Nanobody designs against a bacterial acylphosphatase

A glutamate projected from one of the helices of this bacterial acylphosphatase, placing a negative charge in the middle of an otherwise fairly greasy patch. A nanobody of 118 residues was modelled against this surface and mutated by a script. All structures and changes in binding came from computational prediction, and none was measured in a laboratory.

Target: MNSSEKTYIKKYLSHGRVQGVGYRQFVHSTARKLALCGTVRNLPTGTVETLAYGPQSALNELLQALKKGPPAAEVSTVTITSDKQTTEKNWNDFTILY

Starting nanobody: QVQLVESGGGLVQPGGSLRLSCVDSRSLVSRAVTNWYRQAPGKERELVAALFRDGGTAYADSVKGRFTISRDNAKNTVYLQMRDLKPEDTAVYYCNLFNTETFESSPWGQGTQVTVSS

Structure prediction before any mutation:
Amino acid sequence: MNSSEKTYIKKYLSHGRVQGVGYRQFVHSTARKLALCGTVRNLPTGTVETLAYGPQSALNELLQALKKGPPAAEVSTVTITSDKQTTEKNWNDFTILY
Amino acid sequence: QVQLVESGGGLVQPGGSLRLSCVDSRSLVSRAVTNWYRQAPGKERELVAALFRDGGTAYADSVKGRFTISRDNAKNTVYLQMRDLKPEDTAVYYCNLFNTETFESSPWGQGTQVTVSS
């Protein structure tokens, strides 16, 4: 099946009021419901980094979710800083890194 | 109030096939991510298949090549076609809608039992 065979790793960077507001938990919950693997973590710059592996459809839905965030967040922008097609699956689950 | 009804489970021999149905009375299956989960005794509920709004799909590694998720919008139904069933596929299967605009999941239904036994 063609959609299940084309998969990508993308790195997202979320800017704004995104730390200390439940953003990583929101990303974790959402990504698992979208069948994505990868990680989310706070960066020292005050941003949140999300790495996600999965099909383009799931990654598109994730981008929209990252732009909205949970109610307490105020997301100003989300940038995609890396986007690679790959079949190498480096994660088996979606994990918050502390 | 969203109400999803799962059906189509049963007892089958290894290698057999079943088609599960997930019926949505509010016609939301085309406007949300539709997920199939399963829960075996003593295990946590796990995602096995997803159908995205644009028609793309994703599958757990344990079911790739054997399970196919699809949608019939005229019947407001999402199907899970299961082939080459194995004893480890024995579980209660649940469908669930995930609304990516509200980030809310539909309530869990009763599910449908699939038992694969020689």
């Amino acid at each position: 099946m063609n959609s299940s065979e084309k998969t990508y790793i993308k790195k997202y960077l979320s800017h704004g009021r995104v730390q200390g507001v439940g953003y990583r938990q929101f990303v974790h919950s959402t990504a698992r419901k979208l069948a994505l693997c990868g990680t989310v973590r706070n960066l020292p710059t005050g941003t949140v980094e999300t790495l996600a592996y999965g099909p383009q459809s799931a990654l598109n839905e994730l981008l929209q979710a990252l732009k909205k965030g949970p109610p307490a967040a105020e997301v100003s922008t989300v940038t995609i800083t890396s986007d690679k097609q790959t079949t190498e699956k480096n994660w088996n689950d979606f994990t918050i890194l502390y | 109030q969203v109400q999803l009804v799962e059906s189509g489970g049963g007892l089958v021999q290894p290698g057999g096939s079943l088609r599960l149905s997930c019926v949505d009375s509010r016609s939301l299956v085309s406007r949300a991510v539709t997920n199939w989960y399963r829960q075996a005794p003593g295990k946590e509920r796990e995602l096995v298949a997803a159908l995205f709004r644009d028609g793309g799909t994703a599958y757990a590694d344990s079911v790739k090549g054997r399970f196919t998720i699809s949608r019939d919008n005229a019947k407001n139904t999402v199907y899970l076609q299961m082939r080459d069933l194995k004893p480890e596929d024995t579980a209660v299967y649940y469908c669930n809608l995930f609304n990516t605009e509200t980030f809310e999941s539909s309530p869990w239904g009763q599910g449908t039992q699939v038992t694969v036994s020689s």

Numbering runs sequentially along each chain and follows no antibody scheme. The glutamate was the target's Glu61, and the nanobody initially reached it through Thr100 in CDR3. The nanobody's Phe52 and Phe98 both lay against the target's Leu34, while its framework residue Leu47 rested on the target's Ala35.

Design 1. R53L replaced a CDR2 arginine that only grazed the target's Glu61. The design ranked lower than the starting nanobody and was dropped. Leucine made equally little contact, so the contacts did not explain the result, although losing a positive charge near the glutamate may have mattered.

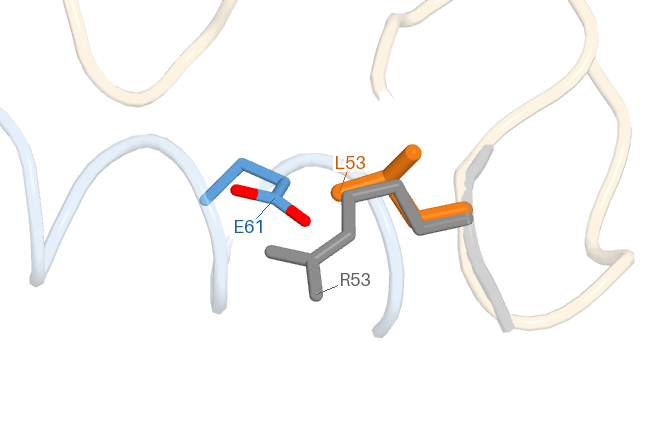
R53L beside the target's Glu61, with the old side chain in gray, the new one in orange and target residues in blue. Each close-up shows one of several predicted models, with close polar atoms joined by dashes; a bond that most other predictions lack is treated as absent in the text.

Design 2. N35V removed a CDR1 asparagine that hydrogen-bonded to the backbone of the target's Lys33. It came out behind the start in the prediction. Valine hardly reached Lys33, and although the nanobody's Phe52 gained contact with the target's Pro55, its Asp61 lost a salt bridge to the target's Lys89. Valine's side chain cannot form hydrogen bonds, which probably left the backbone group without a partner.

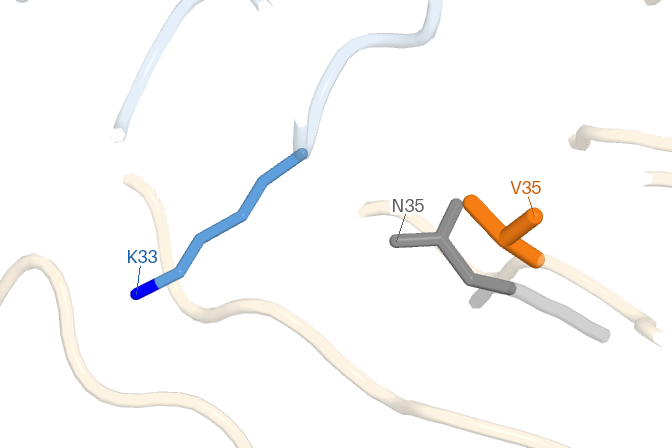
N35V beside the target's Lys33.

Design 3. F103N exchanged a CDR3 phenylalanine that lay against the target's Phe26, Ala65 and Lys68. The mutation was predicted to improve binding, and this became the best design so far. Asparagine retained only the Phe26 contact. Elsewhere, the nanobody's Val33 and Arg53 engaged the target's Glu61 and its Asp54 settled against Ser57, while its Ala58 left Pro55. Removing the bulky ring may have let the other loops sit closer to the helix bearing Glu61.

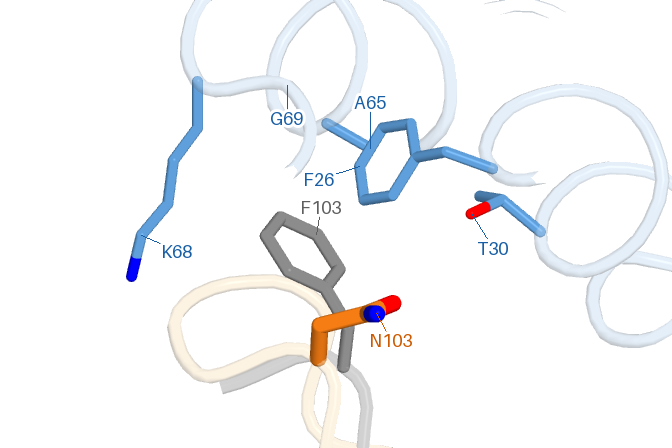
F103N with the target's Phe26, Thr30, Ala65, Lys68 and Gly69.

Design 4. T100N altered the CDR3 threonine that touched the target's Leu34 and Glu61 and hydrogen-bonded to the latter. It ranked far lower than design 3. The prediction found no reliable placement for the nanobody, so no new contacts could be read. Asparagine is also polar, but it probably could not reproduce threonine's compact pairing of a hydroxyl and a methyl group.

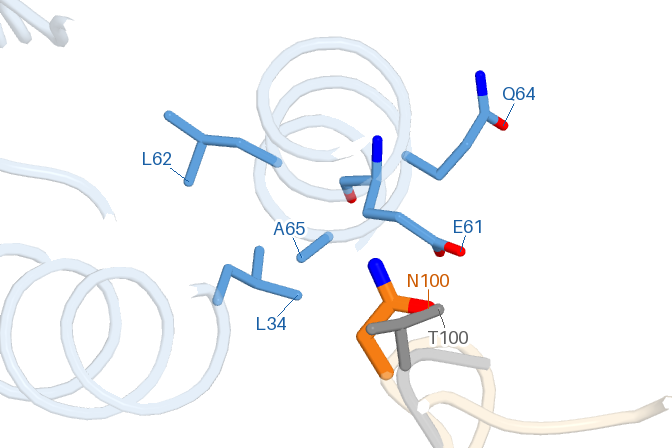
T100N laid onto the earlier design's pose, with the target's Leu34, Glu61, Leu62, Gln64 and Ala65.

Design 5. Y59L and E101Q changed a CDR2 tyrosine with no consistent target contact and a CDR3 glutamate that brushed the target's Lys68. Together they came out ahead of design 3 in the prediction, and both were carried forward. Leu59 lightly touched the target's Asn2, and Gln101 skimmed Gln64, Ala65 and Lys68. Such faint contacts explained little. Removing a negative charge near the target's Glu61 might have helped, but neither mutation could be credited alone.

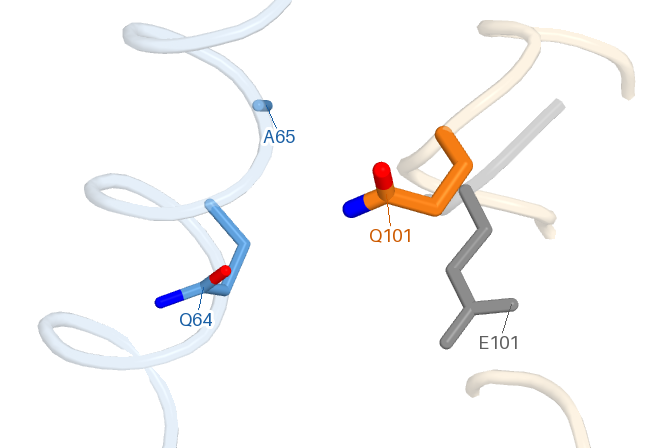
E101Q with the target's Gln64 and Ala65.

Design 6. R53N and D54P changed adjacent CDR2 residues. By now Arg53 lay along the target's Glu61, forming a salt bridge and a backbone hydrogen bond, while Asp54 touched and hydrogen-bonded to Ser57. The pair was predicted to destabilize the complex severely relative to design 5. Asn53 scarcely met Glu61, and Pro54 made no lasting contact. The nanobody's Phe52 also left Glu61, and its Asn103 lost a hydrogen bond to the target's Thr30. The loop's polar attachments had gone together, so the blame could not be divided.

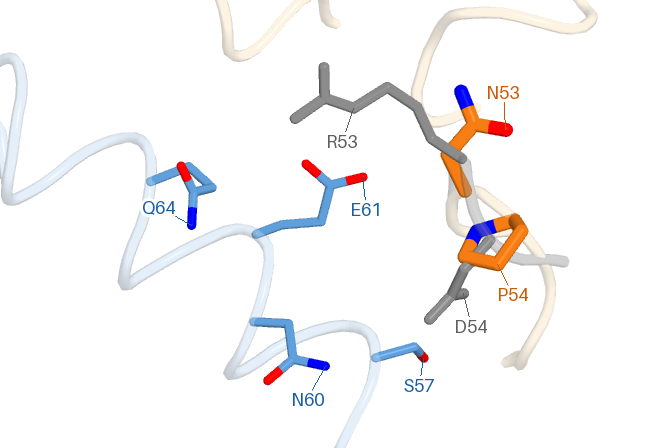
R53N and D54P with the target's Ser57, Asn60, Glu61 and Gln64.

Design 7. R53S changed only the arginine paired with the target's Glu61. The design fell far behind design 5 in the prediction. Serine kept the backbone hydrogen bond and added another hydrogen bond to Glu61, but the salt bridge and packing vanished, as did the contact between the nanobody's Val33 and the target's Leu34. Hydrogen bonding apparently could not replace a long, positively charged side chain.

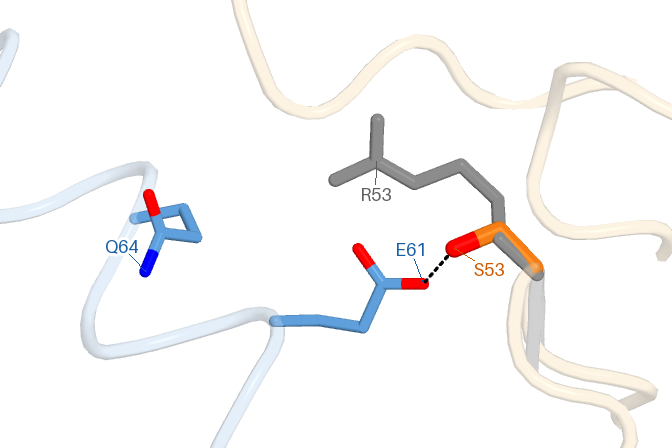
R53S with the target's Glu61 and Gln64.

Design 8. T100N was tried on the background of design 5, where the threonine touched and hydrogen-bonded to the target's Glu61. It ranked far lower, again without a dependable binding position. The repeat suggested that the mutations at 59 and 101 had not eased the demands on this position.

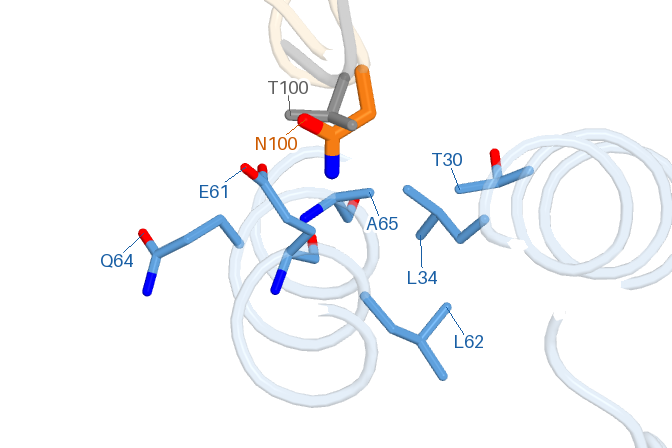
T100N laid onto the earlier design's pose, with the target's Thr30, Leu34, Glu61, Leu62, Gln64 and Ala65.

Design 9. F52T and L59Y replaced the CDR2 phenylalanine spanning the target's Leu34, Ser57, Ala58 and Glu61, and restored tyrosine where leucine had grazed Asn2. The combination was predicted to impair binding greatly against design 5. Thr52 reached only Ser57 and Glu61, and Tyr59 brushed the target's Ala35. The nanobody's Leu47 and Ala58 gained contacts, but its Arg53 no longer lay against Glu61 and its Asp54 let go of Ser57. Losing the ring plausibly unsettled CDR2, though the tyrosine may have contributed.

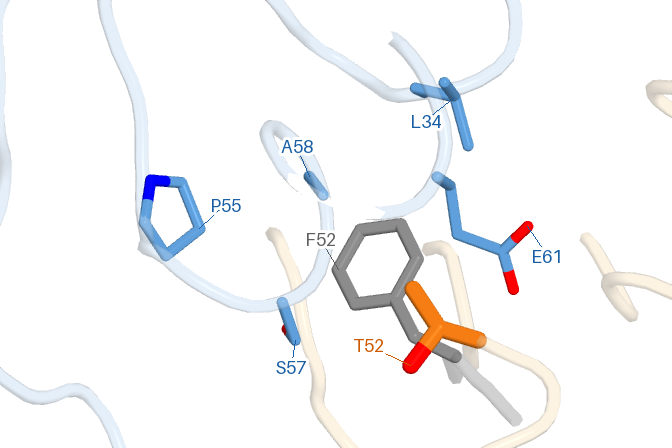
F52T with the target's Leu34, Pro55, Ser57, Ala58 and Glu61.

Design 10. F52L changed the same phenylalanine alone, at its seat between the target's two helices. This design ranked far below design 5. Leucine held on to Ser57, Ala58 and Glu61 but missed Leu34, while the nanobody's Leu47 picked up the target's Lys33. Hydrophobicity alone seemed insufficient, and the size or flatness of the ring probably mattered.

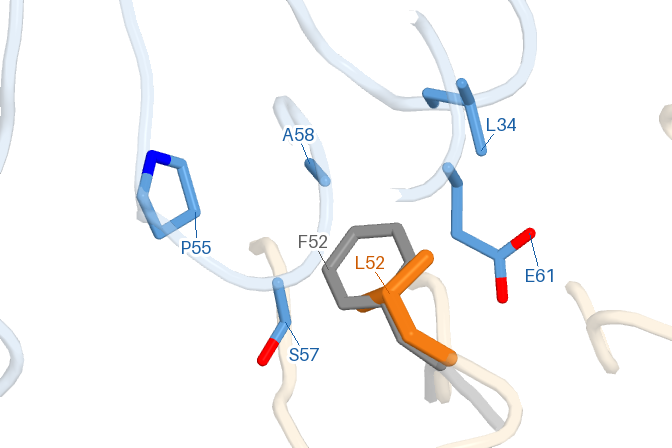
F52L with the target's Leu34, Pro55, Ser57, Ala58 and Glu61.

Design 11. L59S replaced the CDR2 leucine that just reached the target's Asn2. The prediction put it about level with design 5, which remained the best design so far. Serine made only glancing contact with the target's Met1 and Asn2, suggesting that this peripheral position did not need a hydrophobic side chain.

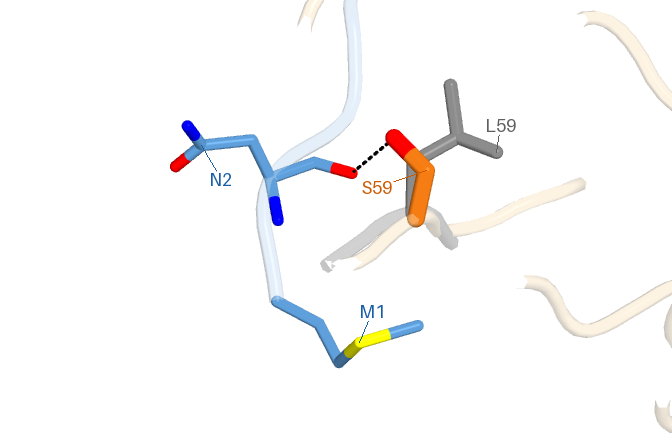
L59S with the target's Met1 and Asn2.

Design 12. D54M and L59F replaced the aspartate bonded to the target's Ser57 and the leucine near its Asn2. The design came out far behind design 5 in the prediction. Neither new side chain held a contact. The nanobody's Gln101 gained a backbone hydrogen bond to the target's Lys68, but Val33 left Leu34, Phe52 left Glu61, and Arg53 lost its backbone bond to Glu61. Losing the Ser57 bond was a plausible cause, as in design 6, but position 54 was never changed alone.

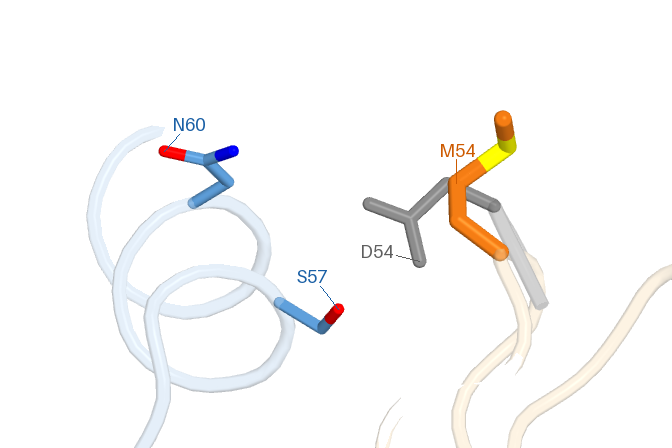
D54M with the target's Ser57 and Asn60.

Design 13. N35D swapped an amide for a carboxylate at the CDR1 position bonded to the backbone of the target's Lys33. The prediction ranked it far lower than design 5 and could not place it with confidence. Aspartate has nearly the shape of asparagine but, like valine, lacks a side-chain hydrogen-bond donor. It would probably have pressed a negative charge toward a backbone carbonyl.

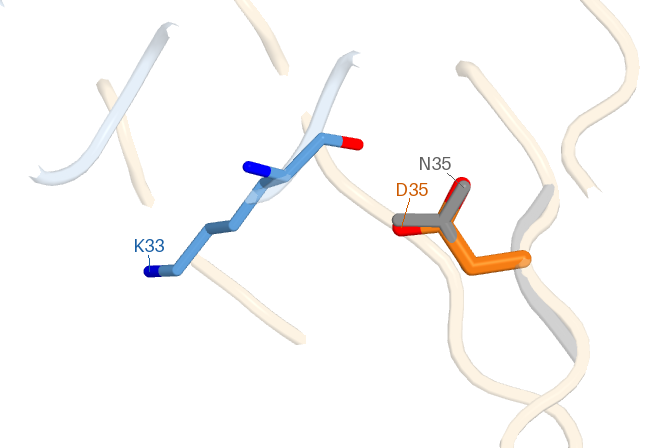
N35D laid onto the earlier design's pose, with the target's Lys33.

Design 14. S105P replaced a CDR3 serine that hydrogen-bonded to the target's Lys33. A large loss of binding was predicted relative to design 5, and the modelled arrangement was too uncertain to interpret. Proline removes the hydroxyl and constrains the backbone, so either a lost bond or a distorted loop could have been responsible.

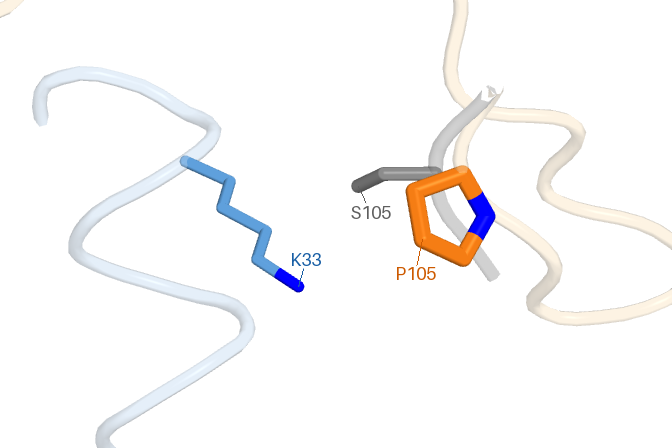
S105P laid onto the earlier design's pose, with the target's Lys33.

Design 15. T100H put an imidazole ring in place of the threonine bonded to the target's Glu61. It ranked far below design 5, with no trustworthy model of the complex. Histidine and asparagine can both donate hydrogen bonds, but both extend farther than threonine, which suggested a tight limit on space here.

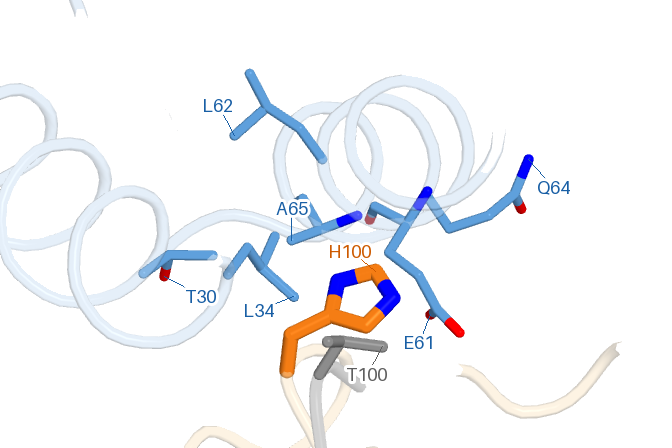
T100H laid onto the earlier design's pose, with the target's Thr30, Leu34, Glu61, Leu62, Gln64 and Ala65.

Design 16. N103T changed the CDR3 asparagine that touched the target's Phe26 and hydrogen-bonded to Thr30. The mutation was predicted to destabilize the complex greatly compared with design 5. The nanobody shifted, leaving Thr103 against the target's Lys67 and Lys68. Since phenylalanine had also ranked below asparagine, the position seemed to suit an amide, perhaps for its polarity and reach together.

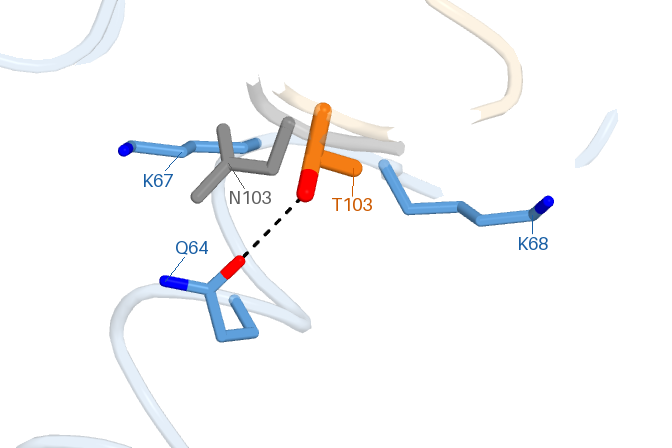
N103T with the target's Gln64, Lys67 and Lys68, the old binder laid onto the new pose.

Design 17. G56N added a side chain to a CDR2 glycine that had only grazed the target's Ser57. It ranked higher than design 5 and was kept. Asn56 hydrogen-bonded to Ser57 and lay against Glu5, while the nanobody's Thr57 formed a backbone hydrogen bond to the target's Ser3 and its Ala58 met Met1. These additions along the target's N-terminal loop probably outweighed the costs: Phe52 left Leu34 and Glu61, and Asp54 lost its packing against Ser57 and approached the like-charged Glu5.

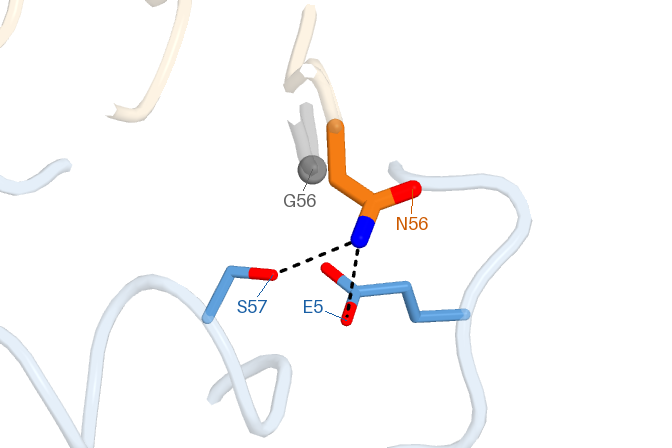
G56N with the target's Glu5 and Ser57.

Design 17 was the best overall, carrying G56N, Y59L, E101Q and F103N. It ranked far above the starting nanobody, and its interface was predicted with confidence.

Final nanobody: QVQLVESGGGLVQPGGSLRLSCVDSRSLVSRAVTNWYRQAPGKERELVAALFRDGNTALADSVKGRFTISRDNAKNTVYLQMRDLKPEDTAVYYCNLFNTQTNESSPWGQGTQVTVSS

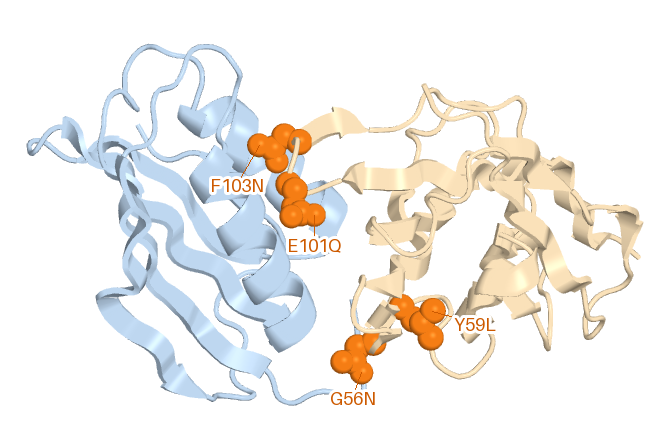
The whole final complex, with the target in pale blue, the nanobody in pale orange and the side chains that differ from the start as orange spheres.

The predictions favored a binder that held the target's Glu61 with both a long cation, Arg53, and a small hydroxyl-bearing residue, Thr100. At the target's Lys33, they favored a neutral donor for the backbone, Asn35, along with the hydrogen bond from Ser105. Phe52 supplied an aromatic surface over the target's Ser57 and Ala58. Phe98 covered Thr30, Lys33 and Leu34, though it was never varied.

Around this core, small polar side chains were preferred. In the final model, the nanobody's Asp54 and Asn56 both bonded to the target's Ser57, and its Asn103 lay against Phe26 while bonding to the backbone of Ala65 and Gly69. Position 59 accepted leucine or serine. The predictions argued against enlarging Thr100, shrinking Phe52, removing the charge at 53 or the donor at 35, and placing proline at 105 or threonine at 103. With less certainty, they also disfavored nonpolar residues at 54.